# Editing a minibinder against a Bacillales head decoration protein

The binder covered a surface of the Bacillales head decoration protein built mainly from β-strands, with loops and short helices at its margins. Hydrophobic side chains lay there among charged residues and exposed backbone groups. All structures and binding effects described here were computed, not measured.

Target sequence: MARVLEHENLIAGYQSHVVTEEIIVAPEQELSLGQVFALNENHQAVAVSGALTADDVYGIMADAVATSVGESKKAVCYVAGEFNSNKIILPVDAEVASYKVALRGKGIYLRSAISADIQEEE

Starting binder, 70 residues: HRLTEEEIRRIFEEDPEEGIRLYREYKELIQSGADDDDDAVEILRIAIQAMYEWAQNQGLSDDEFFELLQ

Structure prediction before any mutation:
Amino acid sequence: MARVLEHENLIAGYQSHVVTEEIIVAPEQELSLGQVFALNENHQAVAVSGALTADDVYGIMADAVATSVGESKKAVCYVAGEFNSNKIILPVDAEVASYKVALRGKGIYLRSAISADIQEEE
Amino acid sequence: HRLTEEEIRRIFEEDPEEGIRLYREYKELIQSGADDDDDAVEILRIAIQAMYEWAQNQGLSDDEFFELLQ
């Protein structure tokens, strides 16, 4: 039903861990799937580069998007969830710890393979 | 704007390749600017979520999931 209550039906076992958002990608960007990005003064997604730092990160691209001069495009990003740190693309020479902290403040938790093997049984 | 979240999730459960095609169709529409209204972007957003959840339920590695997004 269009006015459906998308409620959590006792969802104790419901394990959807990601939250997505619509964003607009600024002109002249080439953002890869899994890449962290920041918002510019127009609230459009840009790569974290130059003067931008981990504190400027807004989310993680949920898709690859490229934009030309004078062009912007809508796209989807993750703004919350748990992700394998091996899949997240950080800027060249990034201090990983700073990005983990910044993303955690947004509700995005980067997990290492070590966390995934707790209680591992083969 | 016709597809509901439940329908999108069911597509991935019943025919994952059709779900992936749905994702790719909406990605193309939005990236090209041909159809970027709020309903189309919402369908893309839900498809990404459904595909992620489906991949987790299948036990796909993150590498395998990212390859599907190509």

Each round modified the best design so far and was judged against it. Edits were carried forward only where stated.

## Round 1: R45→G

R45→G was predicted to be deleterious. In binder helix 3, the arginine had hydrogen-bonded to target T20 and lain against target T20, E21 and V76. Glycine has no side chain and tends to destabilize helices, which may explain why the variant could not be placed reliably.

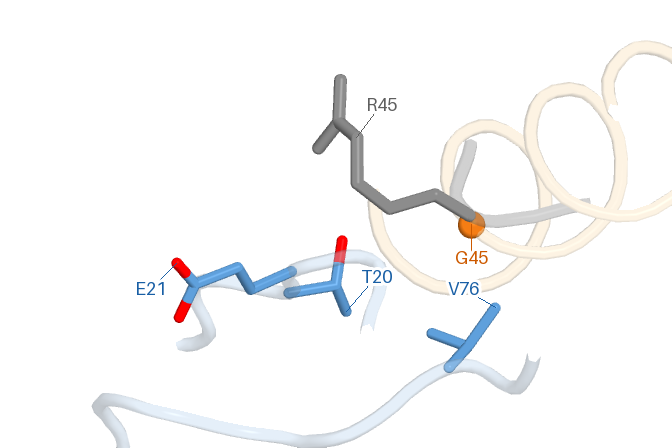
R45→G, with the old side chain in gray, the new residue in orange, and target T20, E21 and V76 in blue. In every panel, a dashed line is a polar contact in that particular model; the text counts only contacts that most of the models share.

## Round 2: V41→Q

Predicted affinity decreased with V41→Q. This helix 3 valine had rested against target E22 and K74, probably along their aliphatic stems. A longer, polar glutamine may have fitted poorly there, and its binding mode was uncertain.

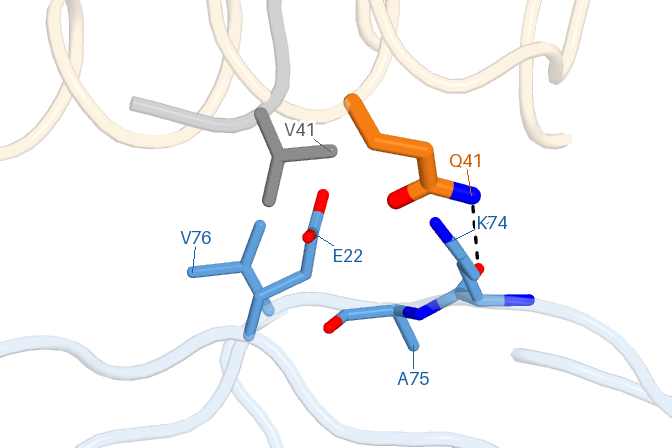
V41→Q beside target E22, K74, A75 and V76.

## Round 3: E42→L/F66→L

E42→L/F66→L made binding less likely, by the model. Binder E42, in helix 3, had lacked a steady partner, whereas F66, in helix 4, had contacted target L33 and K87. No dependable complex emerged, and neither edit could be blamed alone.

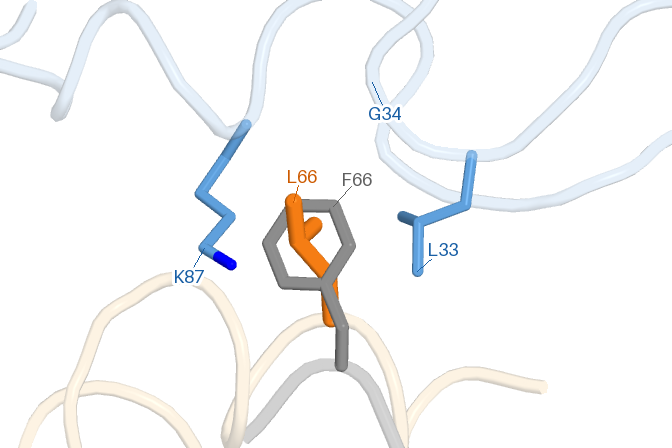
F66→L overlaid on the earlier pose, with target L33, G34 and K87.

## Round 4: D37→S

D37→S brought a large increase in predicted affinity and was carried forward. This binder loop position only grazed target K74 before and after, while binder Q49 lost contact with target V18, so the contacts did not explain the gain. Serine may have eased repulsion within the binder's run of aspartates.

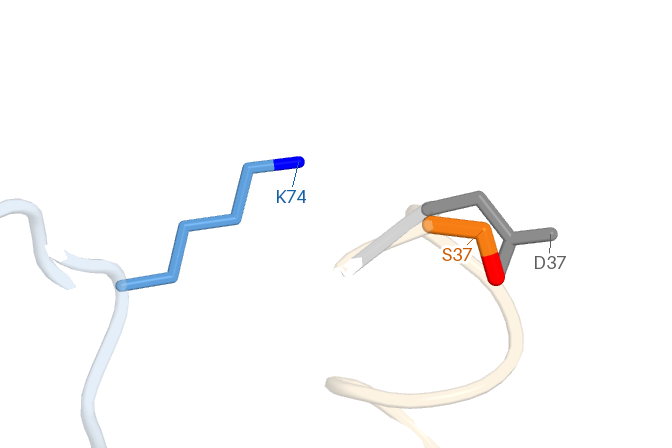
D37→S near target K74, with the old binder overlaid on the new pose.

## Round 5: D36→W

D36→W was expected to hurt severely. The backbone of this binder loop residue had hydrogen-bonded to target K74. Although tryptophan has the same backbone atoms, its bulk may have reshaped the loop, and the model found no convincing placement.

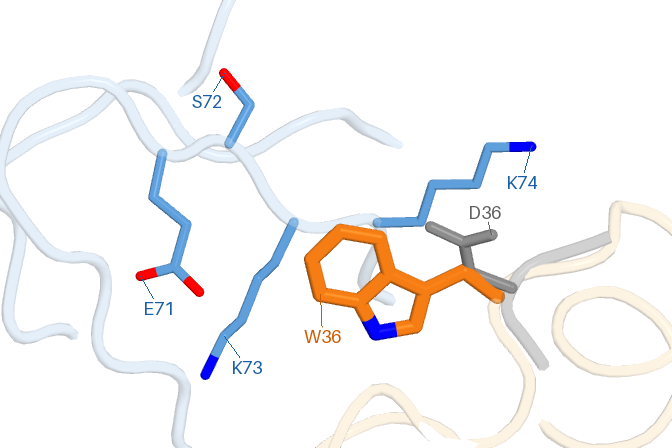
D36→W beside target E71, S72, K73 and K74.

## Round 6: L69→D

L69→D was predicted to be neutral. In binder helix 4, aspartate preserved leucine's contact with target L33 but approached the similarly charged target D63. Binder K27 lost its salt bridge to that residue, perhaps offset by a new hydrogen bond from binder Q49 to the target V18 backbone.

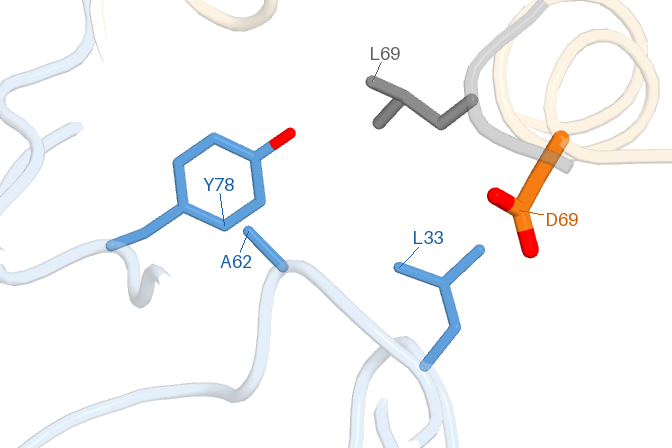
L69→D with target L33, A62 and Y78.

## Round 7: R45→M

With R45→M, predicted affinity fell sharply. The arginine had stretched across target T20, E21, E22 and V76, hydrogen-bonding to T20. Methionine offers length without the charged, hydrogen-donating tip, which was apparently not enough to define a bound position.

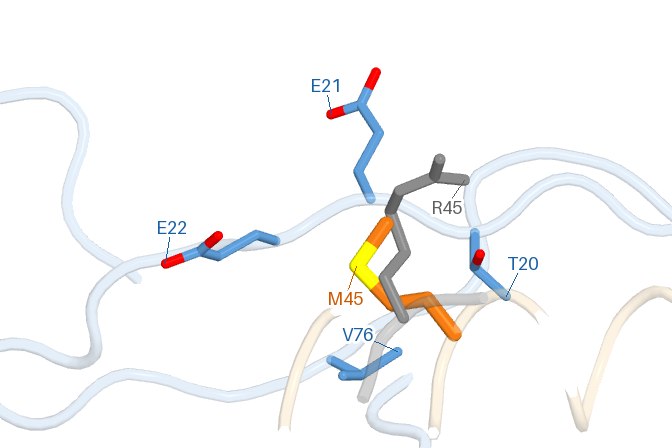
R45→M beside target T20, E21, E22 and V76.

## Round 8: R45→K

R45→K was expected to hurt. Lysine still lay against target T20, E21 and V76 but lost the T20 hydrogen bond and the E22 contact, and binder E42 lost its backbone hydrogen bond to target E22. Positive charge alone seemed an incomplete substitute for arginine's guanidinium group.

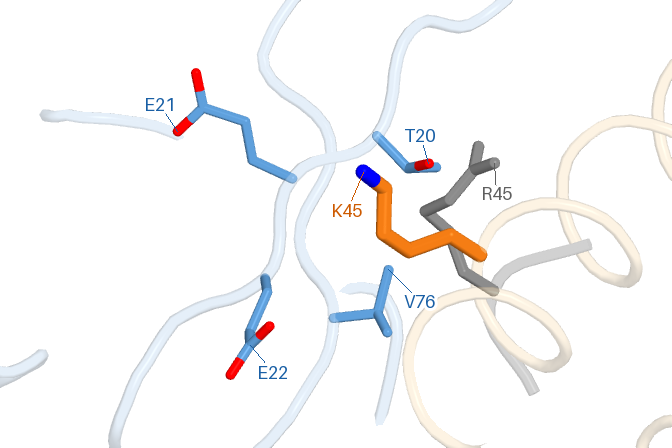
R45→K with target T20, E21, E22 and V76.

## Round 9: E53→H/F66→K

E53→H/F66→K left predicted affinity about unchanged. In helix 3, the glutamate had brushed target H17, and histidine skimmed target S16, H17 and V18. Binder K66 kept contact with target L33 but not K87, which binder D62 now touched. The separate effects of the edits were unresolved.

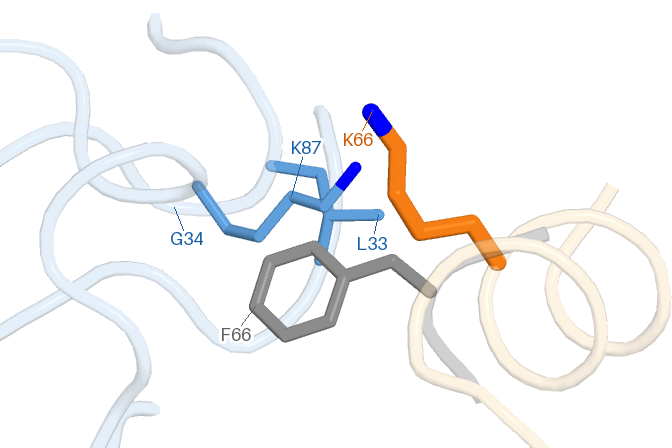
F66→K near target L33, G34 and K87.

## Round 10: D62→Q

D62→Q was predicted to be beneficial and was retained. The helix 4 aspartate had contacted target N84 and hydrogen-bonded to its backbone. Glutamine bonded to the backbones of target E82 and N84 and settled against F83 and N84. Its longer amide side chain can both donate and accept hydrogen bonds, which probably suited this exposed strand.

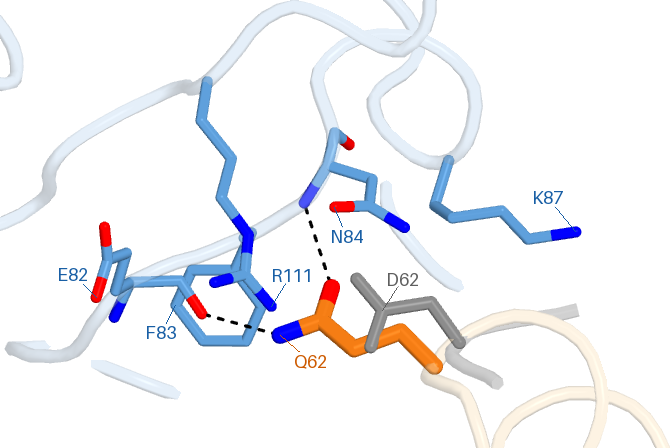
D62→Q among target E82, F83, N84, K87 and R111.

## Round 11: Q31→I/F66→D

By the model, Q31→I/F66→D was far less likely to bind. Isoleucine could not reproduce the hydrogen bond from Q31, in binder helix 2, to the target A64 backbone, and aspartate replaced the ring that had met target L33 and K87. Either loss could have contributed, and the complex was poorly defined.

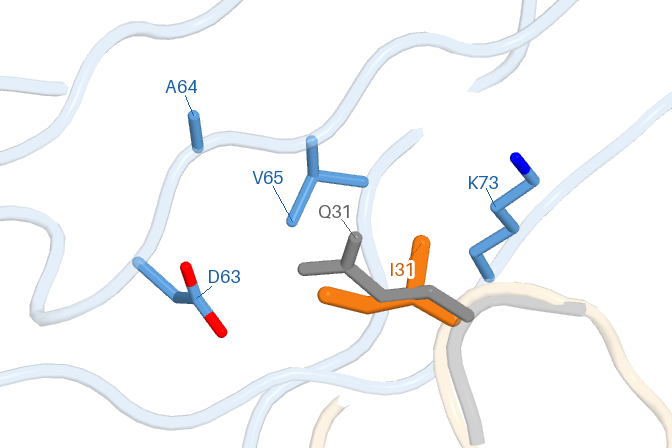
Q31→I overlaid on the earlier pose, with target D63, A64, V65 and K73.

## Round 12: E13→R

The predicted effect of E13→R was neutral. Neither residue at this helix 1 position made lasting contact with the target, consistent with a charge reversal away from the interface.

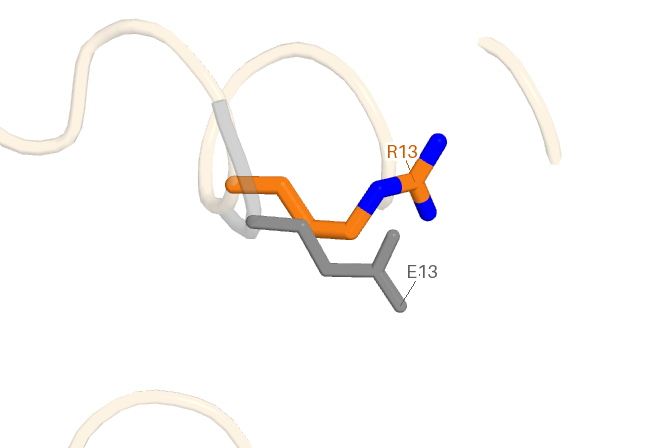
E13→R, with no target residue close enough to draw.

## Round 13: Q62→W

Q62→W was predicted to be strongly deleterious. Tryptophan stayed against target F83 and N84 but gave up the hydrogen bonds to the target E82 and N84 backbones. Added contact between binder D63 and target K87 did not compensate, suggesting that polar pairing mattered more here than bulk.

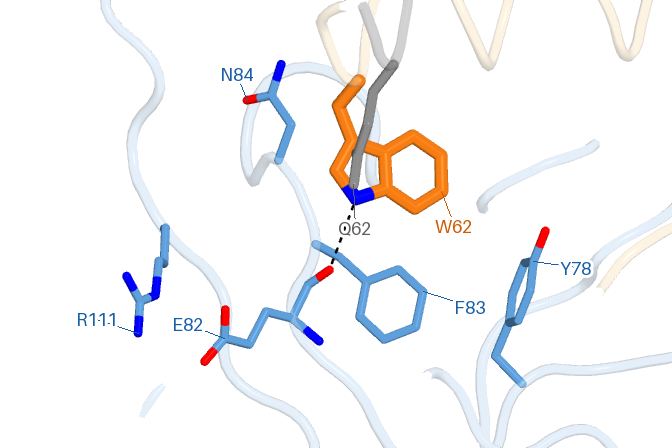
Q62→W among target Y78, E82, F83, N84 and R111.

## Round 14: D63→M/F66→L

Predicted affinity dropped steeply with D63→M/F66→L. Binder D63, in helix 4, had formed a salt bridge with target K87, which methionine scarcely reached. Leucine preserved the contacts with target L33 and K87, and binder E53 gained a hydrogen bond to target H17. The lost charge pair was a plausible cause, but neither edit was tested alone.

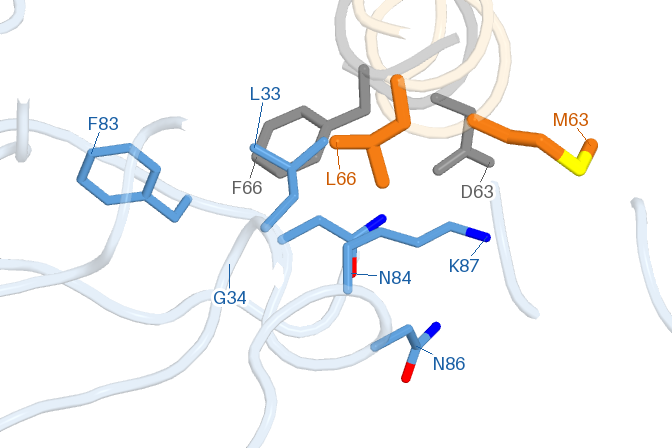
D63→M/F66→L with target L33, G34, F83, N84, N86 and K87.

## Round 15: F66→V

F66→V lowered the modelled likelihood of binding. Valine reached target L33 but no longer K87. Lysine had lost the same contact in the neutral pair of round 9, so valine's shortness or weaker helix propensity may have mattered more.

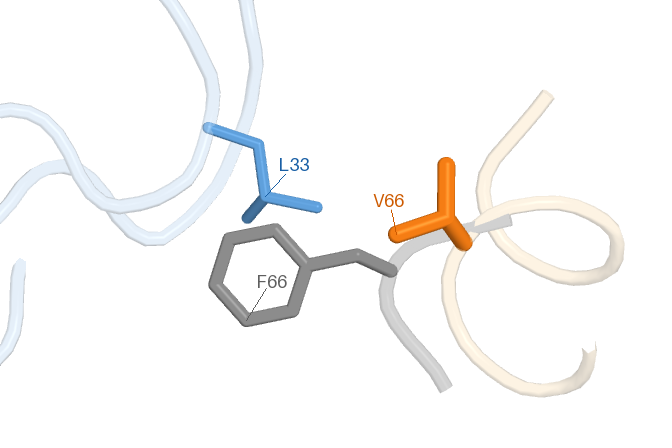
F66→V beside target L33, with the old binder overlaid on the new pose.

## Round 16: D38→P

D38→P was expected neither to help nor to hurt. A salt bridge to target K74 gave way to glancing contacts with target E22 and K74. Proline is often tolerated at the start of a helix, as here in helix 3. Binder K27 also regained its salt bridge to target D63, and binder D36 leaned against target K74, possibly compensating.

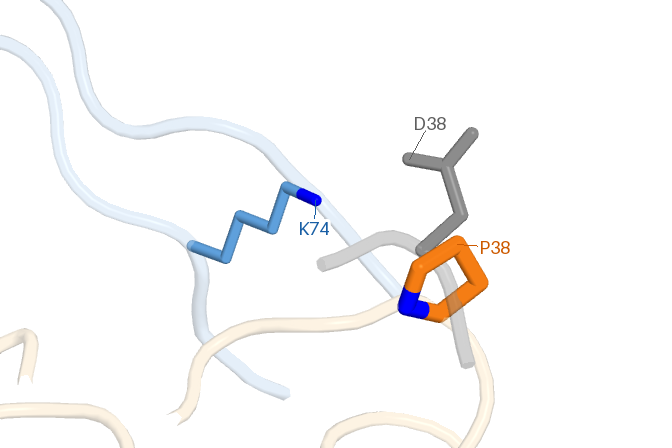
D38→P near target K74.

## Round 17: E13→R/Y23→R

E13→R/Y23→R increased predicted affinity, and both edits were kept. In binder helix 2, Y23 had hardly reached target D63, whereas arginine formed a salt bridge with it. Binder R13 remained without a steady partner and had been neutral alone, so the gain most likely came from Y23→R.

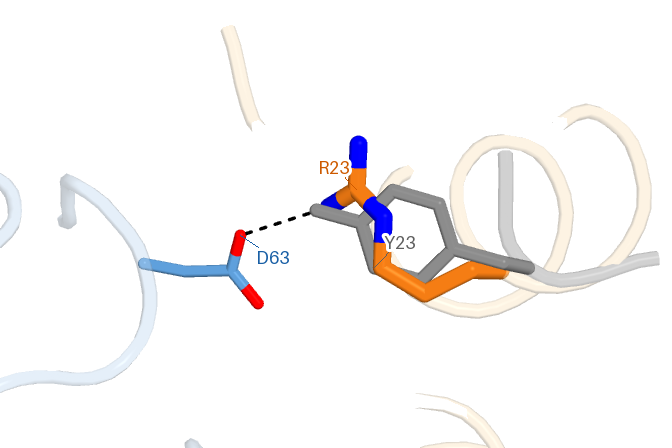
Y23→R beside target D63.

## Round 18: D38→H/E53→Q

D38→H/E53→Q was about as likely to bind as the best design so far, by the model. Position 38 exchanged its salt bridge to target K74 for a hydrogen bond to target E22, while binder E42 lost both its backbone bond to E22 and its unfavorable proximity to that charge. Position 53 traded a hydrogen bond to target H17 for faint contact with S16 and H17. These shifts may have cancelled out.

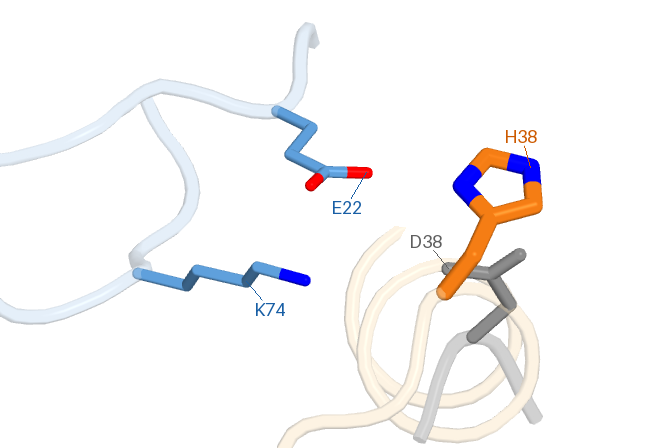
D38→H with target E22 and K74.

## The design carrying E13→R/Y23→R/D37→S/D62→Q

The best design overall had a confidently modelled interface and was predicted to be far more likely to bind than the start.

Final sequence: HRLTEEEIRRIFREDPEEGIRLRREYKELIQSGADDSDDAVEILRIAIQAMYEWAQNQGLSQDEFFELLQ

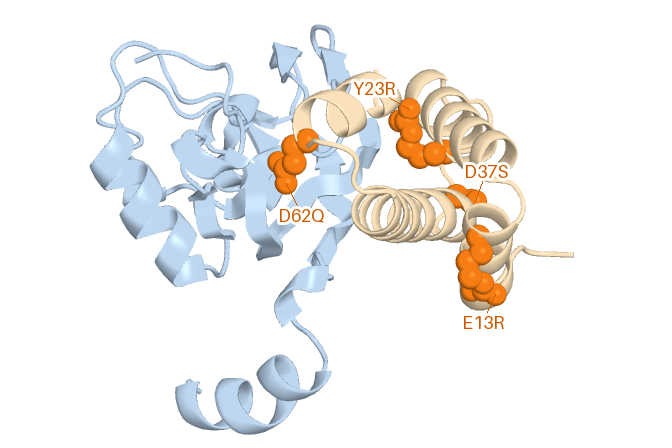
The final complex, with the target in pale blue, the binder in pale orange, and side chains differing from the start as orange spheres.

## What the predictions favored

Binder helix 3 formed the center of the modelled interface. The predictions favored compact, nonpolar V41 against target E22 and K74, and arginine at 45, over glycine, methionine or lysine, for bonding to target T20. Binder L44, I48 and Y52 together covered target V18, A62, V76 and Y78, although they were never varied.

Around this center, the model preferred glutamine at binder position 62 for the backbone of target E82 and N84, arginine at 23 opposite target D63, and serine over aspartate at 37. Phenylalanine remained the best-supported choice at 66. Keeping binder Q31 and D63 also seemed prudent, though that evidence came only from paired edits.

Binder positions 13, 38, 53 and 69 tolerated the replacements tried. The predictions argued against tryptophan at 36 or 62, glutamine at 41, valine at 66, and giving up the arginine at 45.